# Side-chain replacements in a minibinder against a Pseudomonas TetR family protein

The binder covers a largely helical surface of a TetR family transcriptional regulator C-terminal domain-containing protein from Pseudomonas. Hydrophobic side chains line the middle of this surface, with a cluster of basic residues on one side and several acidic residues on the other. The binder, a 74-residue minibinder, lays its first two helices across it. All structures and outcomes here come from computation, and no affinity has been measured.

Target sequence: MAVVAQRYTHRFREELLSIEGQHAKAPDRLTAYAALFERTFAKDRRLCVCGMLGAESDSLPDAVVSEVERFFKVNLDWLTLVVADGQRAALITSNSTPEALAEAFLCALEGSMMVGRGMRSSRGPAEVGNTFLSTVLT

Starting binder sequence: QTHMEVVYNLRRALKGMKDEEAALSLFNQFMDILEDMMDALDAIEDSSDEEKEAVEQDHIDRMQDLIDYFVANQ

Structure prediction before any mutation:
Amino acid sequence: MAVVAQRYTHRFREELLSIEGQHAKAPDRLTAYAALFERTFAKDRRLCVCGMLGAESDSLPDAVVSEVERFFKVNLDWLTLVVADGQRAALITSNSTPEALAEAFLCALEGSMMVGRGMRSSRGPAEVGNTFLSTVLT
Amino acid sequence: QTHMEVVYNLRRALKGMKDEEAALSLFNQFMDILEDMMDALDAIEDSSDEEKEAVEQDHIDRMQDLIDYFVANQ
Repeated sequence: MAVVAQRYTHRFREELLSIEGQHAKAPDRLTAYAALFERTFAKDRRLCVCGMLGAESDSLPDAVVSEVERFFKVNLDWLTLVVADGQRAALITSNSTPEALAEAFLCALEGSMMVGRGMRSSRGPAEVGNTFLSTVLT
Repeated sequence: QTHMEVVYNLRRALKGMKDEEAALSLFNQFMDILEDMMDALDAIEDSSDEEKEAVEQDHIDRMQDLIDYFVANQ
């Protein structure tokens, strides 16, 4: 069980560790996260399956919803720590809790794929994410 | 068949499943094929669009075959 569930979450967790090793400051880590999100879920017509299934969680089997929830939690926990560090370092100016800001950022990345496809836009998660960050970075 | 279509088919199959263990198995195996596809596409990043599309279609076909198997055994 854990081996199969680990693979798609493990890939992303390893990428998050790589971002930490390459970037010390929160703004750079968030920018790198948006780029990772685009490479993983938008490049070459890829999709975020967890994002698509999350929209239907009310009608899916609980075991599947739990795996989707686990994937989002891994990402949100990491983003929350990065935002909190950024707020403590005065590199992020928002008064929102780090949890709320991290969730808003992830929602912007997920939403960019939905809205962008509906608008036939060339803007992907990296560009939309960086626009979001410009509103909260010092 | 597109990646979007096969993901919608996955969702539809999962919604119809009452066996939680089977539903989790389908989801995890689908995600494994997706991981295989991402690895294969990364390995040919510099290749032609035609080669990338062929790799995508091969994995999408495998995803659909997996879904069909689980639906048939419900």

In the starting model, the binder's first helix runs along target Leu47, Val49, Met52 and Glu56. Its second helix stretches from target Pro61 and Val64 to Arg7, Arg11 and Arg46. Each trial makes replacements in the best design so far and is compared with that design.

## Trial 1: L14I and M31P

With L14I and M31P, predicted affinity is lower. In the first helix, Ile14 keeps the leucine's contact with target Val64 and also reaches Leu60 and Pro61. In the second, Met31 lies against target Tyr8 and Val49, whereas Pro31 meets Arg7 and Tyr8 and gives up Val49. The neighboring binder Asp32 loses its backbone hydrogen bond to target Arg7. Proline has no amide hydrogen to donate within a helix, which makes it the likelier cause, although the pair is not separated. Neither replacement is kept.

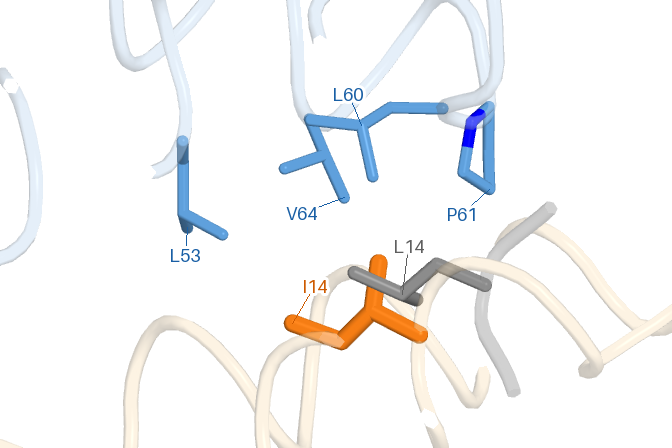
L14I is shown with target Leu53, Leu60, Pro61 and Val64, with the old side chain in gray, the new one in orange and the target's residues in blue. Dashes in these pictures mark polar contacts in a single prediction; only those that persist from model to model count as bonds in the text.

## Trial 2: L14Q and E20M

L14Q and E20M give a poorer predicted binder, and both are dropped. Gln14 still touches target Val64, but brings a polar amide to a hydrophobic spot. Binder Glu20, in the second helix, hydrogen bonds to the backbone of target Asp62 and Ala63. Met20 stays near Pro61 and Asp62 without those bonds. Their loss may outweigh any relief from removing a negative charge beside Asp62.

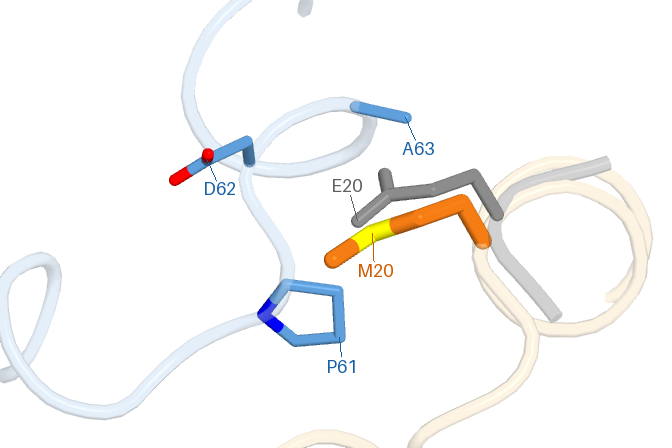
E20M is shown with target Pro61, Asp62 and Ala63.

## Trial 3: Y8N and D36W

Predicted affinity is about the same after Y8N and D36W. Binder Tyr8 rests against target Met52, which the shorter Asn8 only grazes. Binder Asp36 forms a salt bridge with target Arg7, while Trp36 finds no lasting partner. Elsewhere, binder Asp42 gains a salt bridge to target Arg11. Either the lost contacts matter little or the changes offset each other. The starting design remains the best design so far.

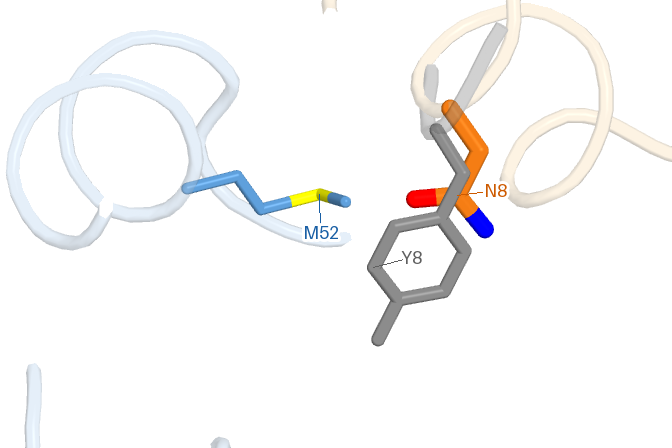
Y8N is shown with target Met52.

## Trial 4: E20I and M38E

The design carrying E20I and M38E is expected to be a weaker binder and is set aside. Ile20 only brushes target Ala63 and cannot make the glutamate's hydrogen bonds to the backbone. Farther along the second helix, Glu38 turns the methionine's contact with target Arg46 into a salt bridge, but binder Asp42 loses its own bridge to that arginine. As in trial 2, a nonpolar residue at position 20 accompanies a decline, suggesting that the hydrogen bonds matter.

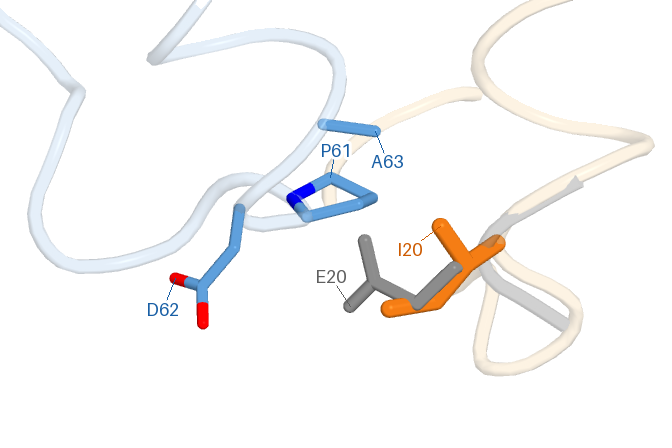
E20I is shown with target Pro61, Asp62 and Ala63.

## Trial 5: V7T and R11I

Together, V7T and R11I are predicted to stabilize the complex. Both sit in the first helix. Thr7 retains the valine's contacts with target Val49 and Met52 but lets go of Leu47. Binder Arg11 lies against target Leu53 and forms a salt bridge with Glu56. Ile11 gives up the bridge, stays in contact with both residues and adds Met52. Binder Leu14 now reaches target Leu60 as well.

A compact hydrophobic side chain plausibly suits the Met52 and Leu53 patch better than a charged one, especially as binder Lys15 still pairs with target Glu56. The gain belongs to the two replacements together, and both are carried forward.

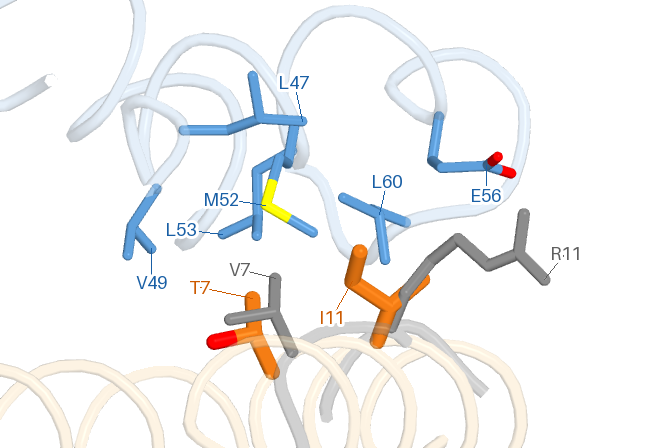
R11I and V7T are shown with target Leu47, Val49, Met52, Leu53, Glu56 and Leu60.

## Trial 6: H3F and E35M

Predicted affinity is higher with H3F and E35M. Near the start of the first helix, His3 by now only skims target Arg46 and Val49, while Phe3 settles against both. In the second helix, Glu35 contacts target Arg7 and Tyr8 and forms a salt bridge with Arg11. Met35 lies against all of them, and a backbone hydrogen bond to Arg11 takes the place of the bridge.

Arginine has a hydrocarbon stem beneath its charged tip, so nonpolar side chains can fit against it. That may help at either position. Both replacements join the best design so far.

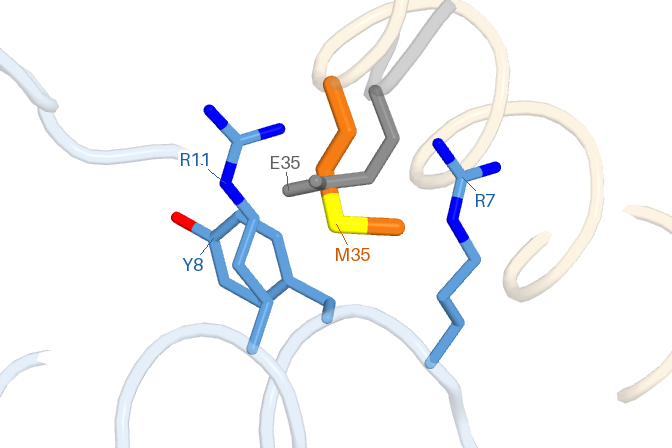
E35M is shown with target Arg7, Tyr8 and Arg11.

## Trial 7: K15D and F30L

K15D with F30L is predicted to destabilize the complex. Binder Lys15 contacts target Ser59 and forms a salt bridge with Glu56. The short, acidic Asp15 loses the bridge and only grazes Ser59 and Leu60. Binder Phe30 has just a faint contact with target Val49, and Leu30 has no consistent one. Reversing the charge near an acidic target residue seems the larger disturbance. Neither replacement is retained.

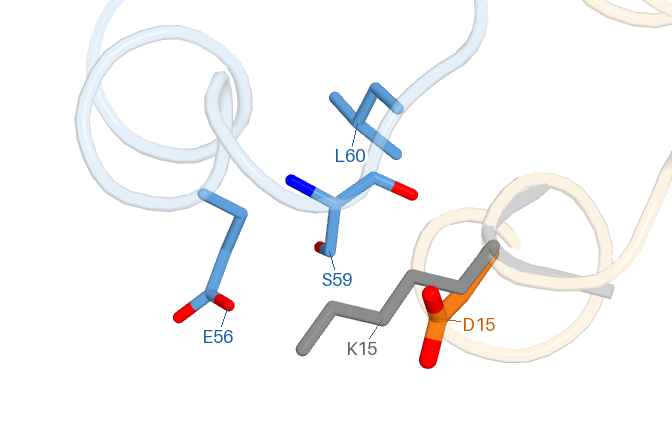
K15D is shown with target Glu56, Ser59 and Leu60.

## Trial 8: I11V and M31Q

I11V and M31Q leave predicted affinity essentially unchanged. Val11, one carbon smaller than isoleucine, still meets target Leu53 and Glu56 but falls short of Met52. Gln31 occupies the methionine's place against target Tyr8 and Val49, perhaps because the two side chains are similar in length. Binder Leu14 and Phe27 gain contacts, which may make up for the smaller residue at position 11. The design from trial 6 stands.

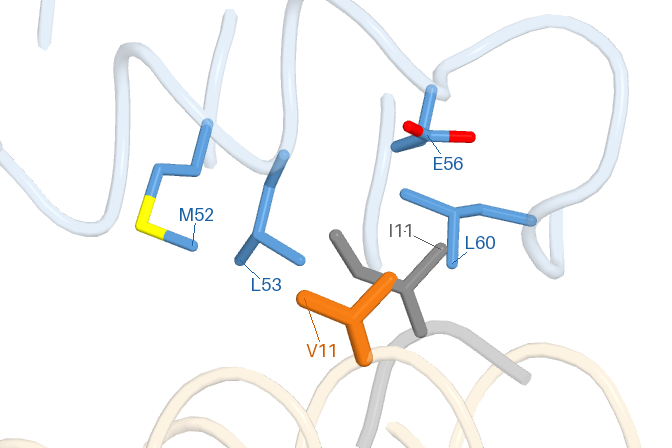
I11V is shown with target Met52, Leu53, Glu56 and Leu60.

## Trial 9: F3Y and Y8F

A poorer predicted binder results from F3Y and Y8F, which add a hydroxyl to one ring and remove it from another. Tyr3 stays against target Arg46 and hydrogen bonds to the backbone of Leu47, but loses the phenylalanine's contact with Val49. Phe8 meets target Met52 just as the tyrosine does. The new hydrogen bond may not repay the cost of burying a polar group and leaving Val49, though an effect of Y8F cannot be excluded. Both are discarded.

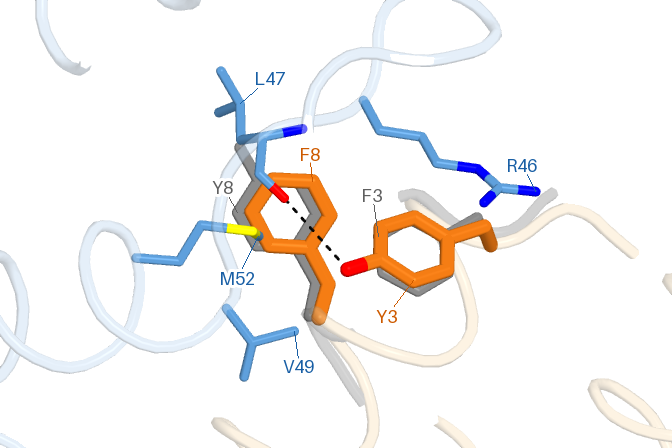
F3Y and Y8F are shown with target Arg46, Leu47, Val49 and Met52.

## Trial 10: I11V and M35E

Combining I11V with M35E lowers predicted affinity, and neither is adopted. This time Val11 touches only target Glu56, losing both Met52 and Leu53. Glu35 keeps the methionine's contacts with target Arg7, Tyr8 and Arg11 and restores the salt bridge to Arg11, yet that does not rescue the design. Since I11V is tolerated in trial 8, the result may point to a preference for methionine at position 35. However, the valine also covers less of the target here.

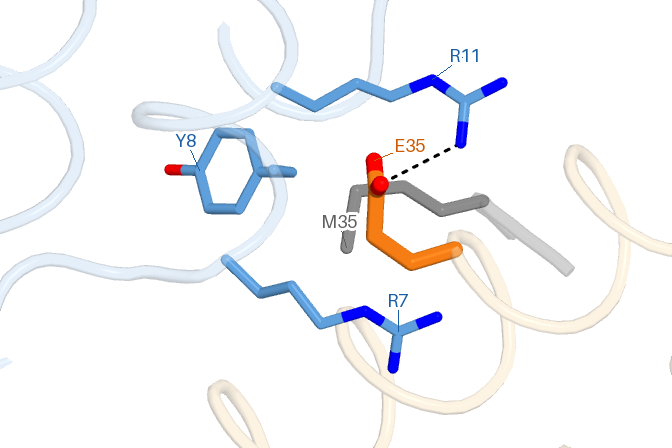
M35E is shown with target Arg7, Tyr8 and Arg11.

## Trial 11: L14H and M17R

L14H and M17R are expected to make a weaker binder. Leu14 lies against target Leu60 and Val64, while His14 keeps Val64 and trades Leu60 for Pro61. In the loop between the binder's first two helices, Arg17 grazes target Pro61 much as Met17 does. The polar histidine ring probably fits this hydrophobic patch less well than leucine. Both replacements are left behind.

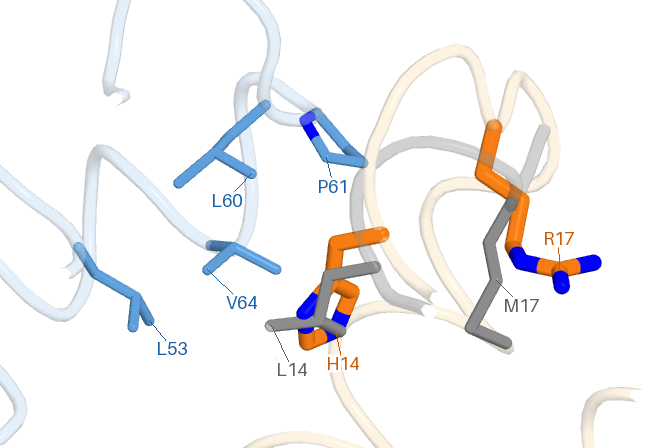
L14H and M17R are shown with target Leu53, Leu60, Pro61 and Val64.

## Trial 12: F27R and L34M

Predicted affinity falls with F27R and L34M, so neither is kept. Binder Phe27, in the second helix, contacts target Leu53, Val64 and Glu67. Arg27 retains Val64 and Glu67, forms no salt bridge with the glutamate and loses Leu53, as does binder Ile11. Met34, like the leucine it replaces, makes only slight contact with target Tyr8 and Val49. One possible cost is a large charged group left unpaired beside hydrophobic residues.

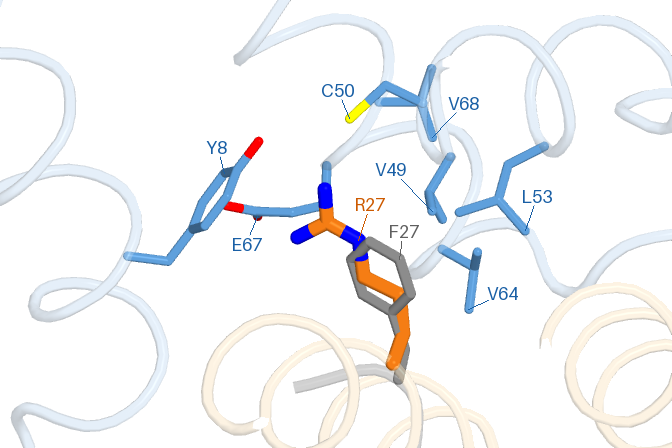
F27R is shown with target Tyr8, Val49, Cys50, Leu53, Val64, Glu67 and Val68.

## Trial 13: I11V and M37W

The pair I11V and M37W is predicted to destabilize the complex and is not carried forward. Val11 again loses target Met52 and Leu53, keeping only Glu56. Binder Met37 just brushes target Arg46, and the bulky Trp37 makes no persistent contact. The binder's own Glu56, in its third helix, also loses a salt bridge to target Arg46. Valine seems a marginal fit at position 11: it is tolerated where it still reaches Leu53 and accompanies a decline where it does not.

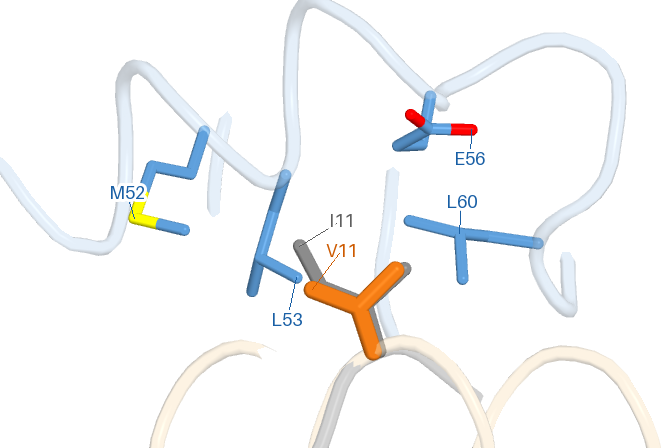
I11V is shown with target Met52, Leu53, Glu56 and Leu60.

## Trial 14: A23V and F27N

With A23V and F27N, the design is a poorer predicted binder. Val23 touches target Pro61, as the alanine does. Asn27 only skims target Leu53 and Val64 and loses the phenylalanine's contact with Glu67. One helical turn before position 23, binder Glu20 loses its contacts with target Pro61 and Asp62, including the hydrogen bond to the Asp62 backbone. The larger valine may push this end of the helix away from the target. The pair is dropped.

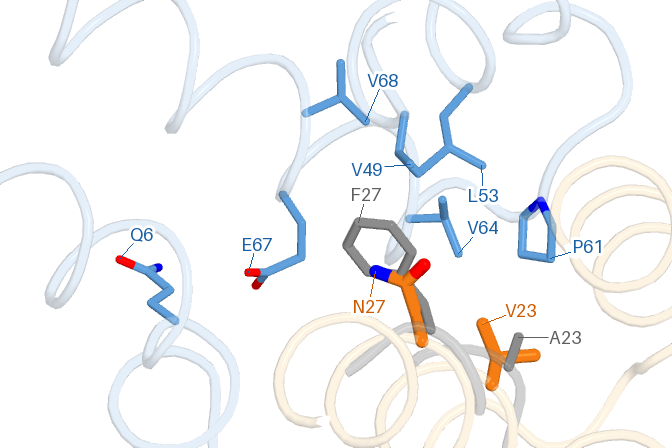
F27N and A23V are shown with target Gln6, Val49, Leu53, Pro61, Val64, Glu67 and Val68.

## Trial 15: T7V and E20Q

There is little change in predicted affinity with T7V and E20Q. Val7 keeps the threonine's contact with target Met52 but loses Val49. Gln20 preserves the hydrogen bonds to the backbone of target Asp62 and Ala63, which methionine and isoleucine could not make. This suggests that position 20 needs a hydrogen bond acceptor more than a charge. The return to valine also hints that R11I matters more than V7T in trial 5. The best design so far is unchanged.

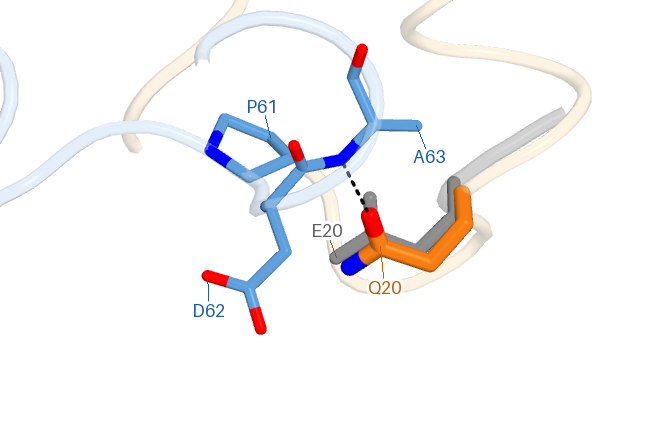
E20Q is shown with target Pro61, Asp62 and Ala63.

## Trial 16: F27N and M38E

F27N and M38E yield a better predicted binder. Asn27 rests against target Val64 and gives up the phenylalanine's contacts with Leu53 and Glu67. Met38, which in this design lies against target Thr40, becomes a glutamate that only grazes Thr40 and Tyr8. Binder Leu34 moves into closer contact with target Tyr8.

These contacts do not readily explain the gain. Each replacement has appeared in a poorer design, F27N with A23V and M38E with E20I. Both of those pairings disturb the hydrogen bonds at position 20, which survive here, so the earlier partners may account for the declines. F27N and M38E are both kept.

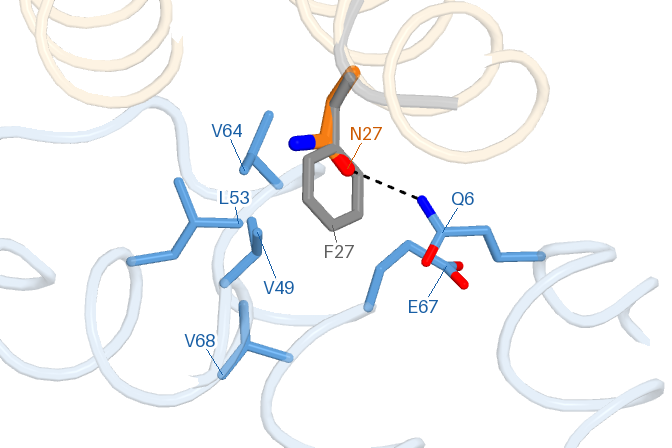
F27N is shown with target Gln6, Val49, Leu53, Val64, Glu67 and Val68.

## Trial 17: M4F and L41Q

Predicted affinity holds about level with M4F and L41Q. In the first helix, Phe4 contacts the same target residues as Met4: Arg46, Leu47, Met52 and Arg117. This site appears to accept either large hydrophobic side chain. Binder Leu41 is only loosely in touch with target Lys43 and Arg46, whereas Gln41 hydrogen bonds to Arg46. Binder Glu38 also gains a hydrogen bond to target Tyr8. The added bonds bring no clear benefit, and neither replacement is adopted.

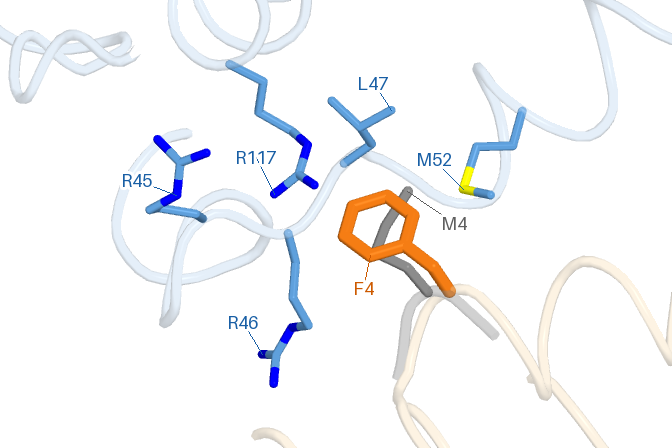
M4F is shown with target Arg45, Arg46, Leu47, Met52 and Arg117.

## Trial 18: T7A and E56L

T7A and E56L give a comparable predicted binder. Ala7 still touches target Met52 but no longer reaches Val49, a residue that binder Phe30 now contacts. Binder Glu56 forms a salt bridge with target Arg46 while sitting close to the like-charged Asp44. Leu56 removes both the attraction and the repulsion, which may cancel, and only brushes Asp44. Neither replacement is kept.

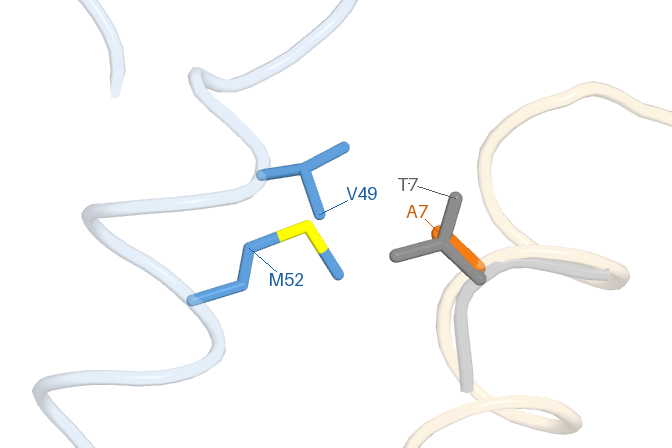
T7A is shown with target Val49 and Met52.

## The final design

The best design overall comes from trial 16 and carries H3F, V7T, R11I, F27N, E35M and M38E. Its predicted affinity is far higher than that of the starting design, and its interface is modelled with confidence.

Final binder sequence: QTFMEVTYNLIRALKGMKDEEAALSLNNQFMDILMDMEDALDAIEDSSDEEKEAVEQDHIDRMQDLIDYFVANQ

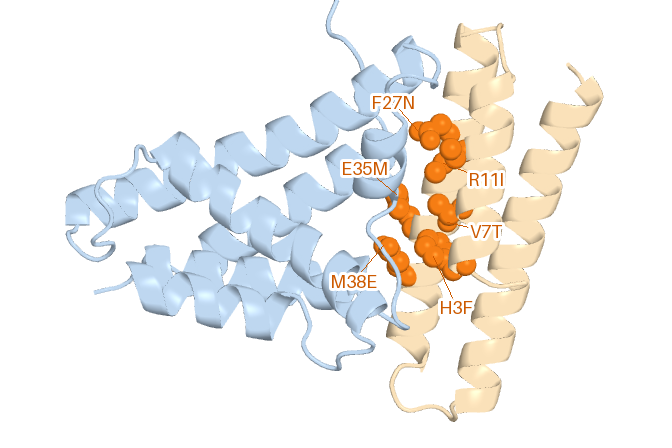
The whole final complex is shown with the target in pale blue, the binder in pale orange and the side chains that differ from the start as orange spheres.

## What this target wants from a binder

Because the replacements come in pairs, preferences at single positions are inferences. Along the first helix, the predictions favor hydrophobic side chains: phenylalanine at binder position 3 against target Arg46 and Val49, methionine or phenylalanine at 4, isoleucine at 11 against Met52, and leucine at 14 against Leu60 and Val64. Position 7 tolerates threonine, valine or alanine. Position 15 is best left as a lysine paired with target Glu56.

Along the second helix, the predictions favor glutamate or glutamine at position 20 to hydrogen bond to the backbone of target Asp62 and Ala63, with a small alanine at 23. Methionine or glutamine serves at 31, and methionine is favored at 35 against target Arg7, Tyr8 and Arg11. Asn27 and Glu38 are favored as a pair, for reasons the contacts leave unclear.

The predictions argue against proline within the second helix, polar residues at 14, an acidic residue at 15, nonpolar residues at 20 and arginine at 27. They also suggest caution about giving up hydrophobic contact to gain a salt bridge or hydrogen bond, since extra polar bonds on this surface do not reliably raise predicted affinity.